# Fitting a nanobody to the loops of a phosphatase-like domain

A surface that mixes charges, exposed backbone and nonpolar rings poses a chemical problem: a binder must cover the greasy parts while replacing the water it strips from polar ones. This site, made mostly of loops, belongs to an alphaproteobacterial beta-lactamase hydrolase-like protein phosphatase-like domain-containing protein. The binder is a 116-residue nanobody.

Target sequence: MDIRQIVEGFAAAPQLAPAEMAEAAAMGFRTILCNRPDGEQPGQPDAAEMEAAARAAGMEFRYLPVFPGAFPGDLIAGMQDALAECDTPILAYCRSGTRSTMLWALAEADKRPVGEIVEAGNRGGYDLQSLVPFLTARS

Starting nanobody: QLQLVESGGGLVQAGGSLRLSCTASGSLLSMGWFRQGPGKEREFVAVIATGGRATYYVDSVKGRFTISRDNAKNTLYLQMNSLKSEDTAVYYCAADLEETDFLDYWGKGTRVTVSS

All structures and outcomes here are computed, and none reflects a measured affinity. Numbering is sequential along each chain and follows no antibody scheme. Substitutions are always in the binder, and each variant is built on and compared with the best design so far.

## T55S

Q: What does T55S, the removal of a methyl group, do?

A: The predicted effect is negative. Binder T55 only grazes target F67, yet the serine variant has no reliable modelled pose. Threonine may support the local strand, but its contacts do not explain the loss.

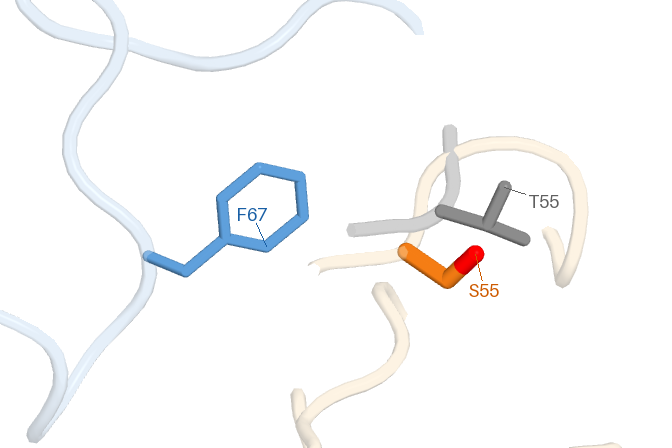
T55S beside target F67, with the old side chain gray, the new one orange and target residues blue. Throughout, dashed lines are the polar contacts of just the one model drawn; only those that persist from model to model count as bonds in the text.

## R53K+Y56H

Q: How does R53K+Y56H fare?

A: It scores below the start. Binder R53 brushes target G39, while binder Y56 rests against target F67 and P72. The variant cannot be placed with confidence. A smaller, more polar histidine may cover those rings poorly, though neither substitution is tested alone.

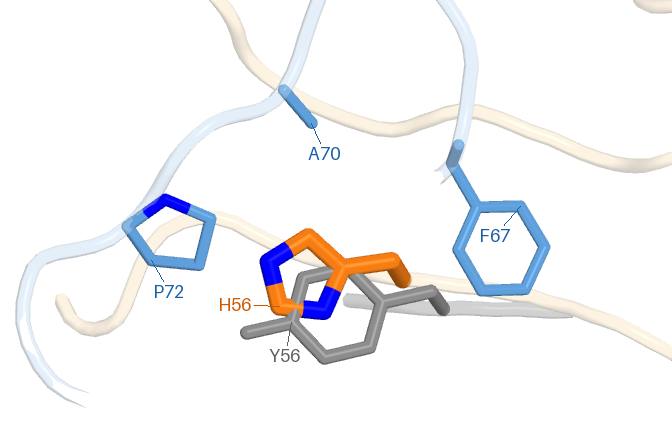
Y56H with target F67, A70 and P72.

## V47N

Q: What follows when V47N replaces a hydrocarbon with an amide?

A: The variant underperforms in silico. Binder V47 lies against target F67, and with asparagine no dependable complex emerges. The phenyl ring probably needs a nonpolar neighbour, since it cannot replace the hydrogen bonds an amide makes with water.

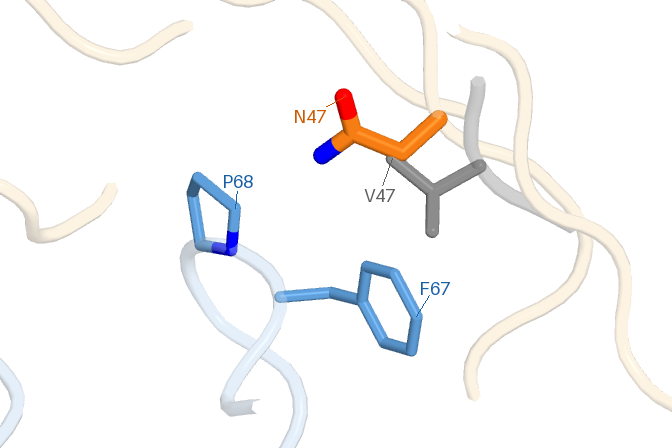
V47N with target F67 and P68.

## R53Q+A54Y

Q: Where does R53Q+A54Y rank?

A: It scores below the start. Binder R53 skims target G39, and binder A54 sits against target F67. The variant's placement is uncertain. Tyrosine may crowd a space that suits alanine, but the glutamine could also contribute.

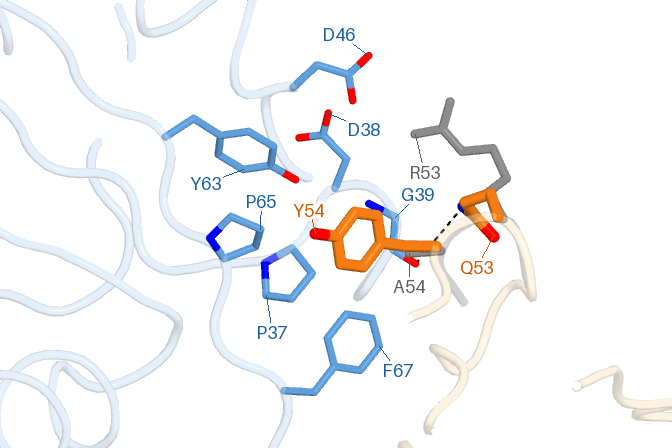
R53Q+A54Y with target residues including D38, G39 and F67.

## R53Y+D96L

Q: What happens when R53Y+D96L removes a charge from each of two loops?

A: The pair is predicted to be damaging, so the start remains the best design so far. Binder R53 and D96 only graze target G39 and P68, respectively. The variant has no convincing pose, and such faint contacts do not reveal which substitution is responsible.

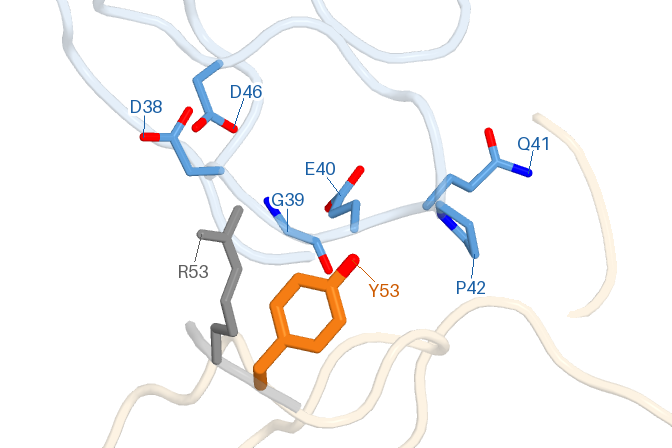
R53Y with target D38 through P42 and D46.

## T50E+G51T

Q: How do the adjacent substitutions T50E+G51T perform?

A: They score far above the start and are carried forward. Binder T50 hydrogen-bonds to the backbone of target E40, while binder G51 hardly reaches target G39 and E40. In their place, E50 hydrogen-bonds to target Q41, and T51 bonds to the backbone of target G39 while nestling against Q41 and P42.

Elsewhere, binder F44 gains packing with target G69, while binder A54 and Y56 lose theirs with target F67 and P72, respectively. A fuller fit to the G39–P42 loop plausibly outweighs these losses, with the credit belonging to the pair.

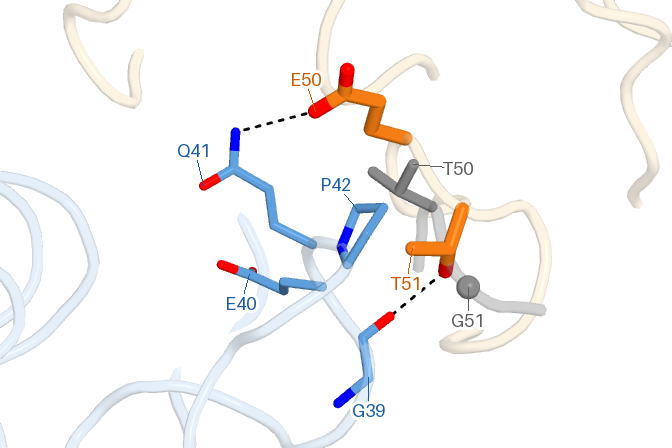
T50E+G51T with target G39, E40, Q41 and P42.

## T100Q+F102Y

Q: What comes of T100Q+F102Y?

A: It is predicted to be tolerated, scoring about the same, and is not kept. Binder position 100 goes from brushing target R95 and T98 to brushing only R95. Binder F102 presses against target T98 and M102, whereas tyrosine merely skims them and P68, suggesting that this packing is dispensable.

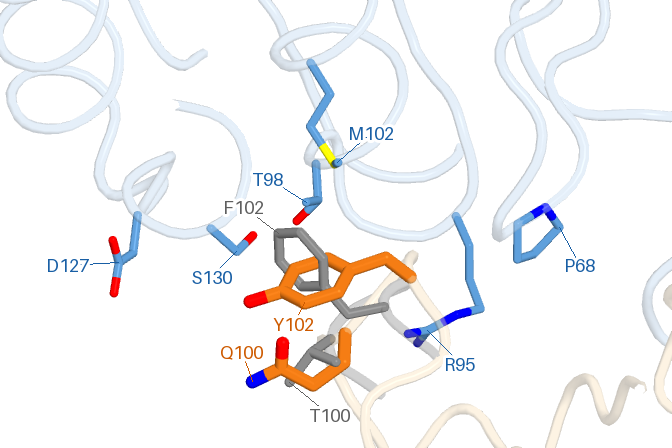
T100Q+F102Y with target residues including R95, T98 and M102.

## F102Q

Q: What does trading a ring for an amide through F102Q do?

A: The predicted effect is positive, and the substitution is kept. Binder Q102 gives up phenylalanine's packing with target T98 and M102, retaining only a light touch on M102. The contacts do not explain the gain, though a polar side chain may be more comfortable here if partly exposed.

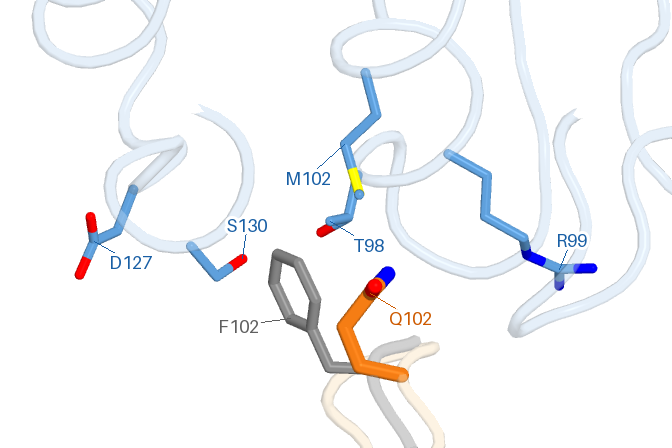
F102Q with target T98, R99, M102, D127 and S130.

## D101Y

Q: How does the design respond to D101Y?

A: It scores far below the best design so far. Binder D101 forms salt bridges with target R95 and R99 and hydrogen-bonds to the backbone and side chain of target S96. Tyrosine loses all of this and just reaches target M102, while binder E99 loses its backbone hydrogen bond to target R95. This cluster of positive charges and donors appears to call for a compact carboxylate.

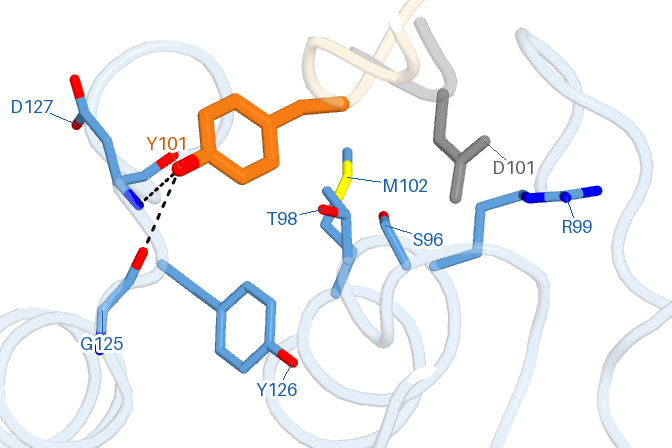
D101Y with target residues including S96, R99 and M102.

## E50Y+R53H

Q: What is the effect of introducing rings with E50Y+R53H?

A: The predicted effect is strongly negative. Binder E50 hydrogen-bonds to target Q41 and binder R53 skims target G39, but the variant yields no trustworthy pose. Tyrosine may fit poorly beside Q41, although histidine's share is unknown.

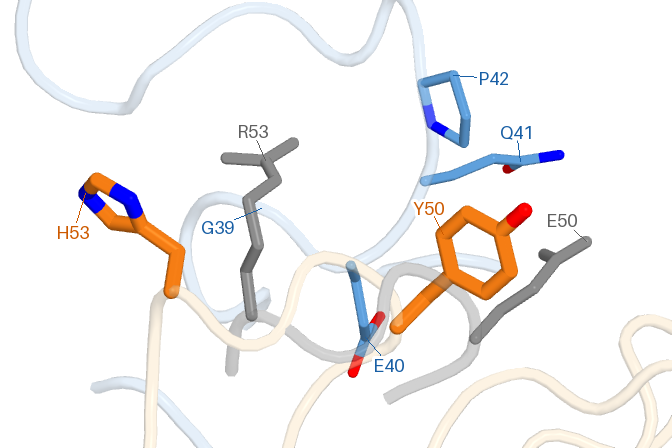
E50Y+R53H with target G39 through P42.

## E50A+T51Y

Q: How does E50A+T51Y compare?

A: It underperforms by a wide margin in silico. Binder E50 and T51 engage target G39, Q41 and P42, and their replacement leaves the complex poorly defined. Alanine cannot make glutamate's side-chain hydrogen bond, and tyrosine may be too bulky for threonine's place. Either could matter.

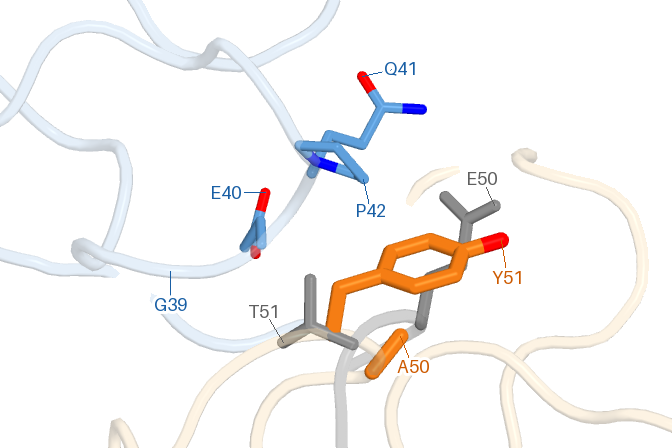
E50A+T51Y with target G39 through P42.

## E50A+T100Q

Q: And what about E50A+T100Q?

A: It is predicted to be severely damaging. Binder A50 loses the hydrogen bond to target Q41 and only grazes E40. Binder position 100 stays in light contact around target R95 and T98, and a new salt bridge from binder D96 to target R95 does not compensate. Since T100Q appeared in a tolerated pair, suspicion falls on E50A, though it is not isolated.

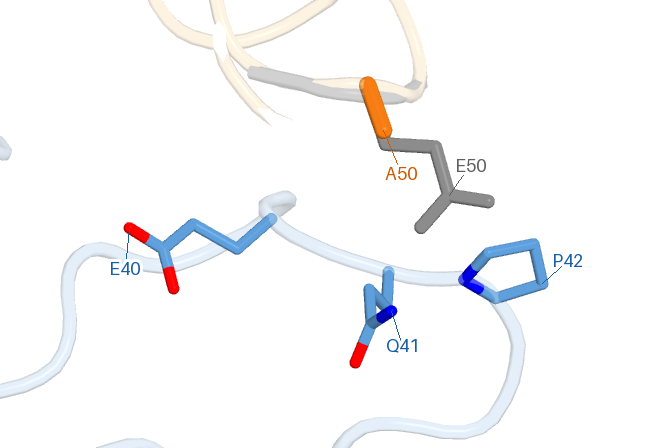
E50A with target E40, Q41 and P42.

## A49S+Q102T

Q: What do the hydroxyl groups of A49S+Q102T change?

A: The predicted effect is neutral, and the pair is not adopted. Binder S49 keeps alanine's packing with target E40 and adds a hydrogen bond to the backbone of target G39. Binder T102, like glutamine, brushes target M102. The added bond may only repay the cost of taking a hydroxyl out of water.

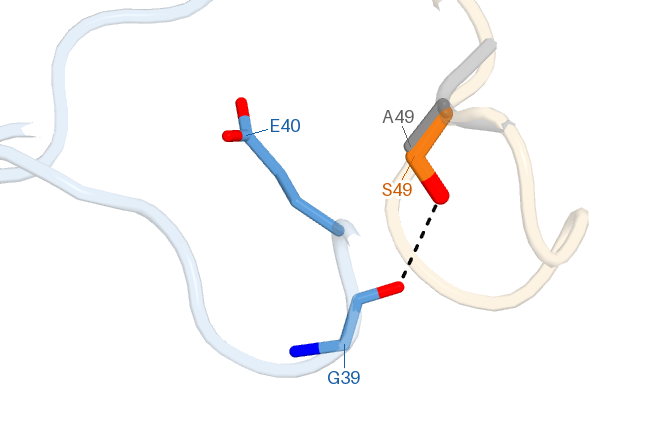
A49S with target G39 and E40.

## V47R+T55M

Q: How do the longer side chains of V47R+T55M fare?

A: The variant scores far below the best design so far. Target F67 lies against binder V47 and just within reach of binder T55; afterwards, no pose is reliable. As with V47N, a polar group beside that ring is a plausible cause, though methionine may contribute.

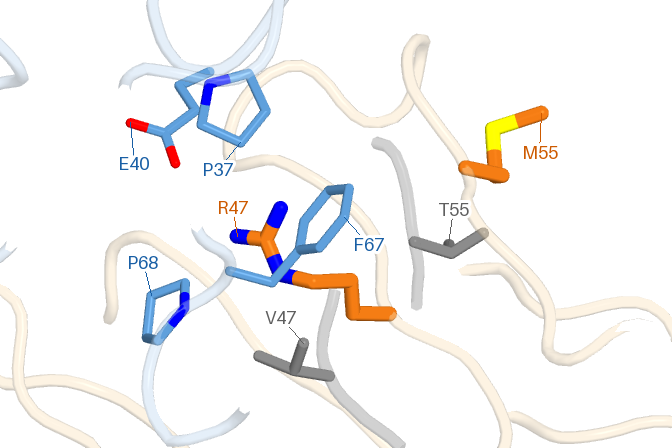
V47R+T55M with target P37, E40, F67 and P68.

## S30K+Y56M

Q: What results from S30K+Y56M?

A: It underperforms badly in silico. Binder S30 rests against target P68, and binder Y56 against target F67 and A70. The variant's position is unresolved. Lysine may crowd the proline, or methionine may cover the patch less well than tyrosine.

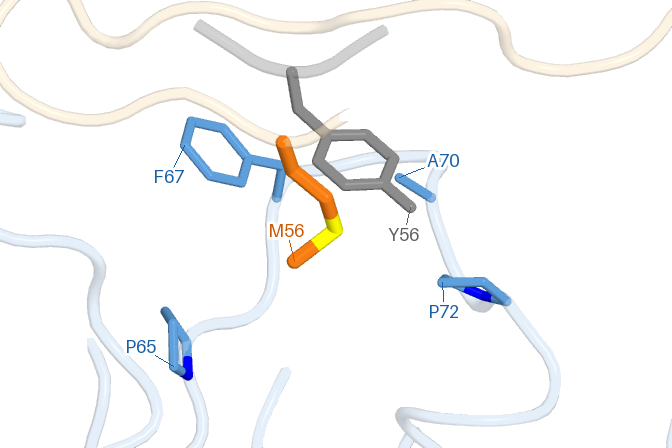
Y56M with target P65, F67, A70 and P72.

## R53N

Q: What does R53N do alone?

A: It is predicted to be tolerated, with no clear change, and R53 stays. Both side chains only skim target G39. The arginine's charge therefore seems unnecessary here, although that does not clear the other replacements tried at this position.

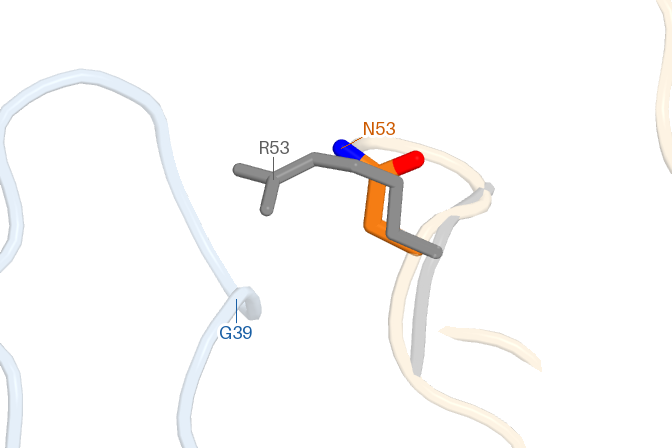
R53N beside target G39.

## L29Y+A54R

Q: Where does L29Y+A54R land?

A: The predicted effect is negative and large. Binder position 29 keeps a faint contact with target Q41 but loses that with R95. Where binder A54 made only glancing contacts, arginine lies against target D38 and G39 and hydrogen-bonds to the D38 backbone. Binder Q102 also gains packing with target T98. These added contacts leave the drop unexplained.

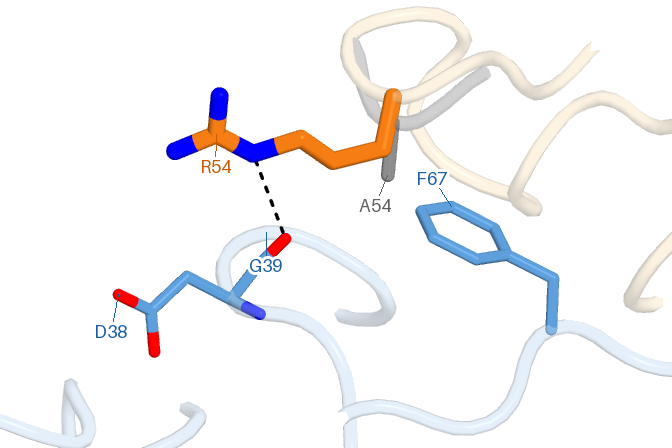
A54R with target D38, G39 and F67.

## D96L+L97D

Q: What happens when D96L+L97D swaps neighbouring residues?

A: The swap is predicted to be advantageous and is kept. Binder D96 only grazes target R95, and binder L97 has no stable contact. Afterwards, L96 sits against target P68 and D97 brushes target R95.

The loop's other contacts shift too. Binder E98 takes over the backbone hydrogen bond to target R95 from binder E99, which also loses its salt bridge. Binder D101 packs with target S96 instead of R99, and binder Q102 hydrogen-bonds to the backbone of target D127. Covering the proline may help, but D96L also appeared in an unfavourable pair, so it earns no credit alone.

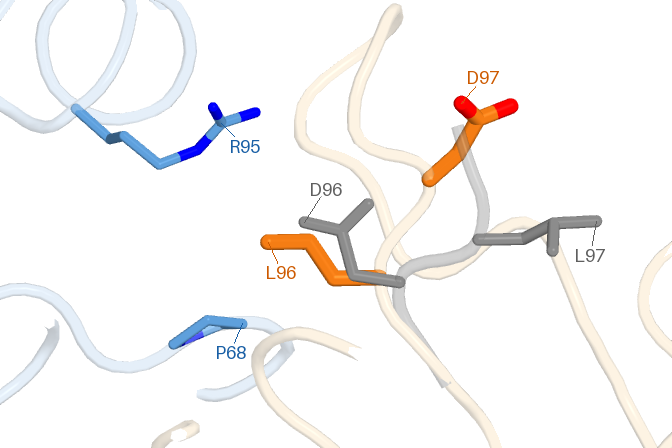
D96L+L97D with target P68 and R95.

## T50E+G51T+D96L+L97D+F102Q

The best design overall carries these five substitutions. It scores far above the start, and its interface is predicted with confidence.

Final nanobody: QLQLVESGGGLVQAGGSLRLSCTASGSLLSMGWFRQGPGKEREFVAVIAETGRATYYVDSVKGRFTISRDNAKNTLYLQMNSLKSEDTAVYYCAALDEETDQLDYWGKGTRVTVSS

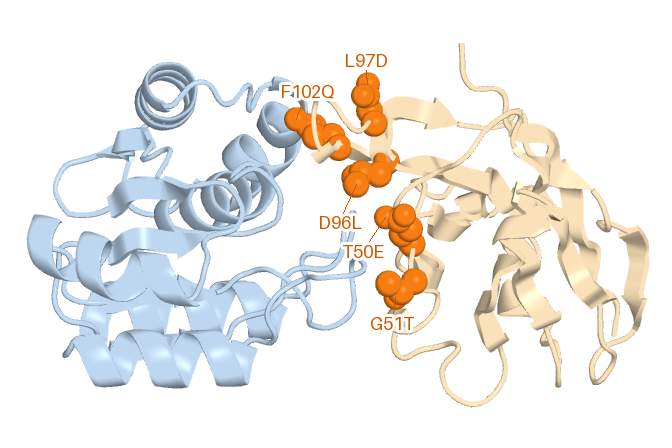
The whole final complex, with the target pale blue, the binder pale orange and side chains that differ from the start as orange spheres.

## What this target wants from a binder

The predictions favor a compact acid at binder position 101, facing target R95, S96 and R99. Along the target's G39–P42 loop, they favor binder E50 and T51 together, combining hydrogen bonds with close packing, beside a small residue at 49.

Over target F67 through A70, they favor nonpolar and aromatic cover, supplied by binder F44, V47, Y56, L96 and L103. At binder position 102, glutamine is preferred to phenylalanine, and in the final model it hydrogen-bonds to target D127 and S130.

In the binder, the predictions argue against tyrosine at 101 and polar residues at 47. With less certainty, because the evidence comes from pairs, they also discourage bulk at 51 or 54 and replacing E50 or Y56. Extra contacts alone are a poor guide to predicted binding.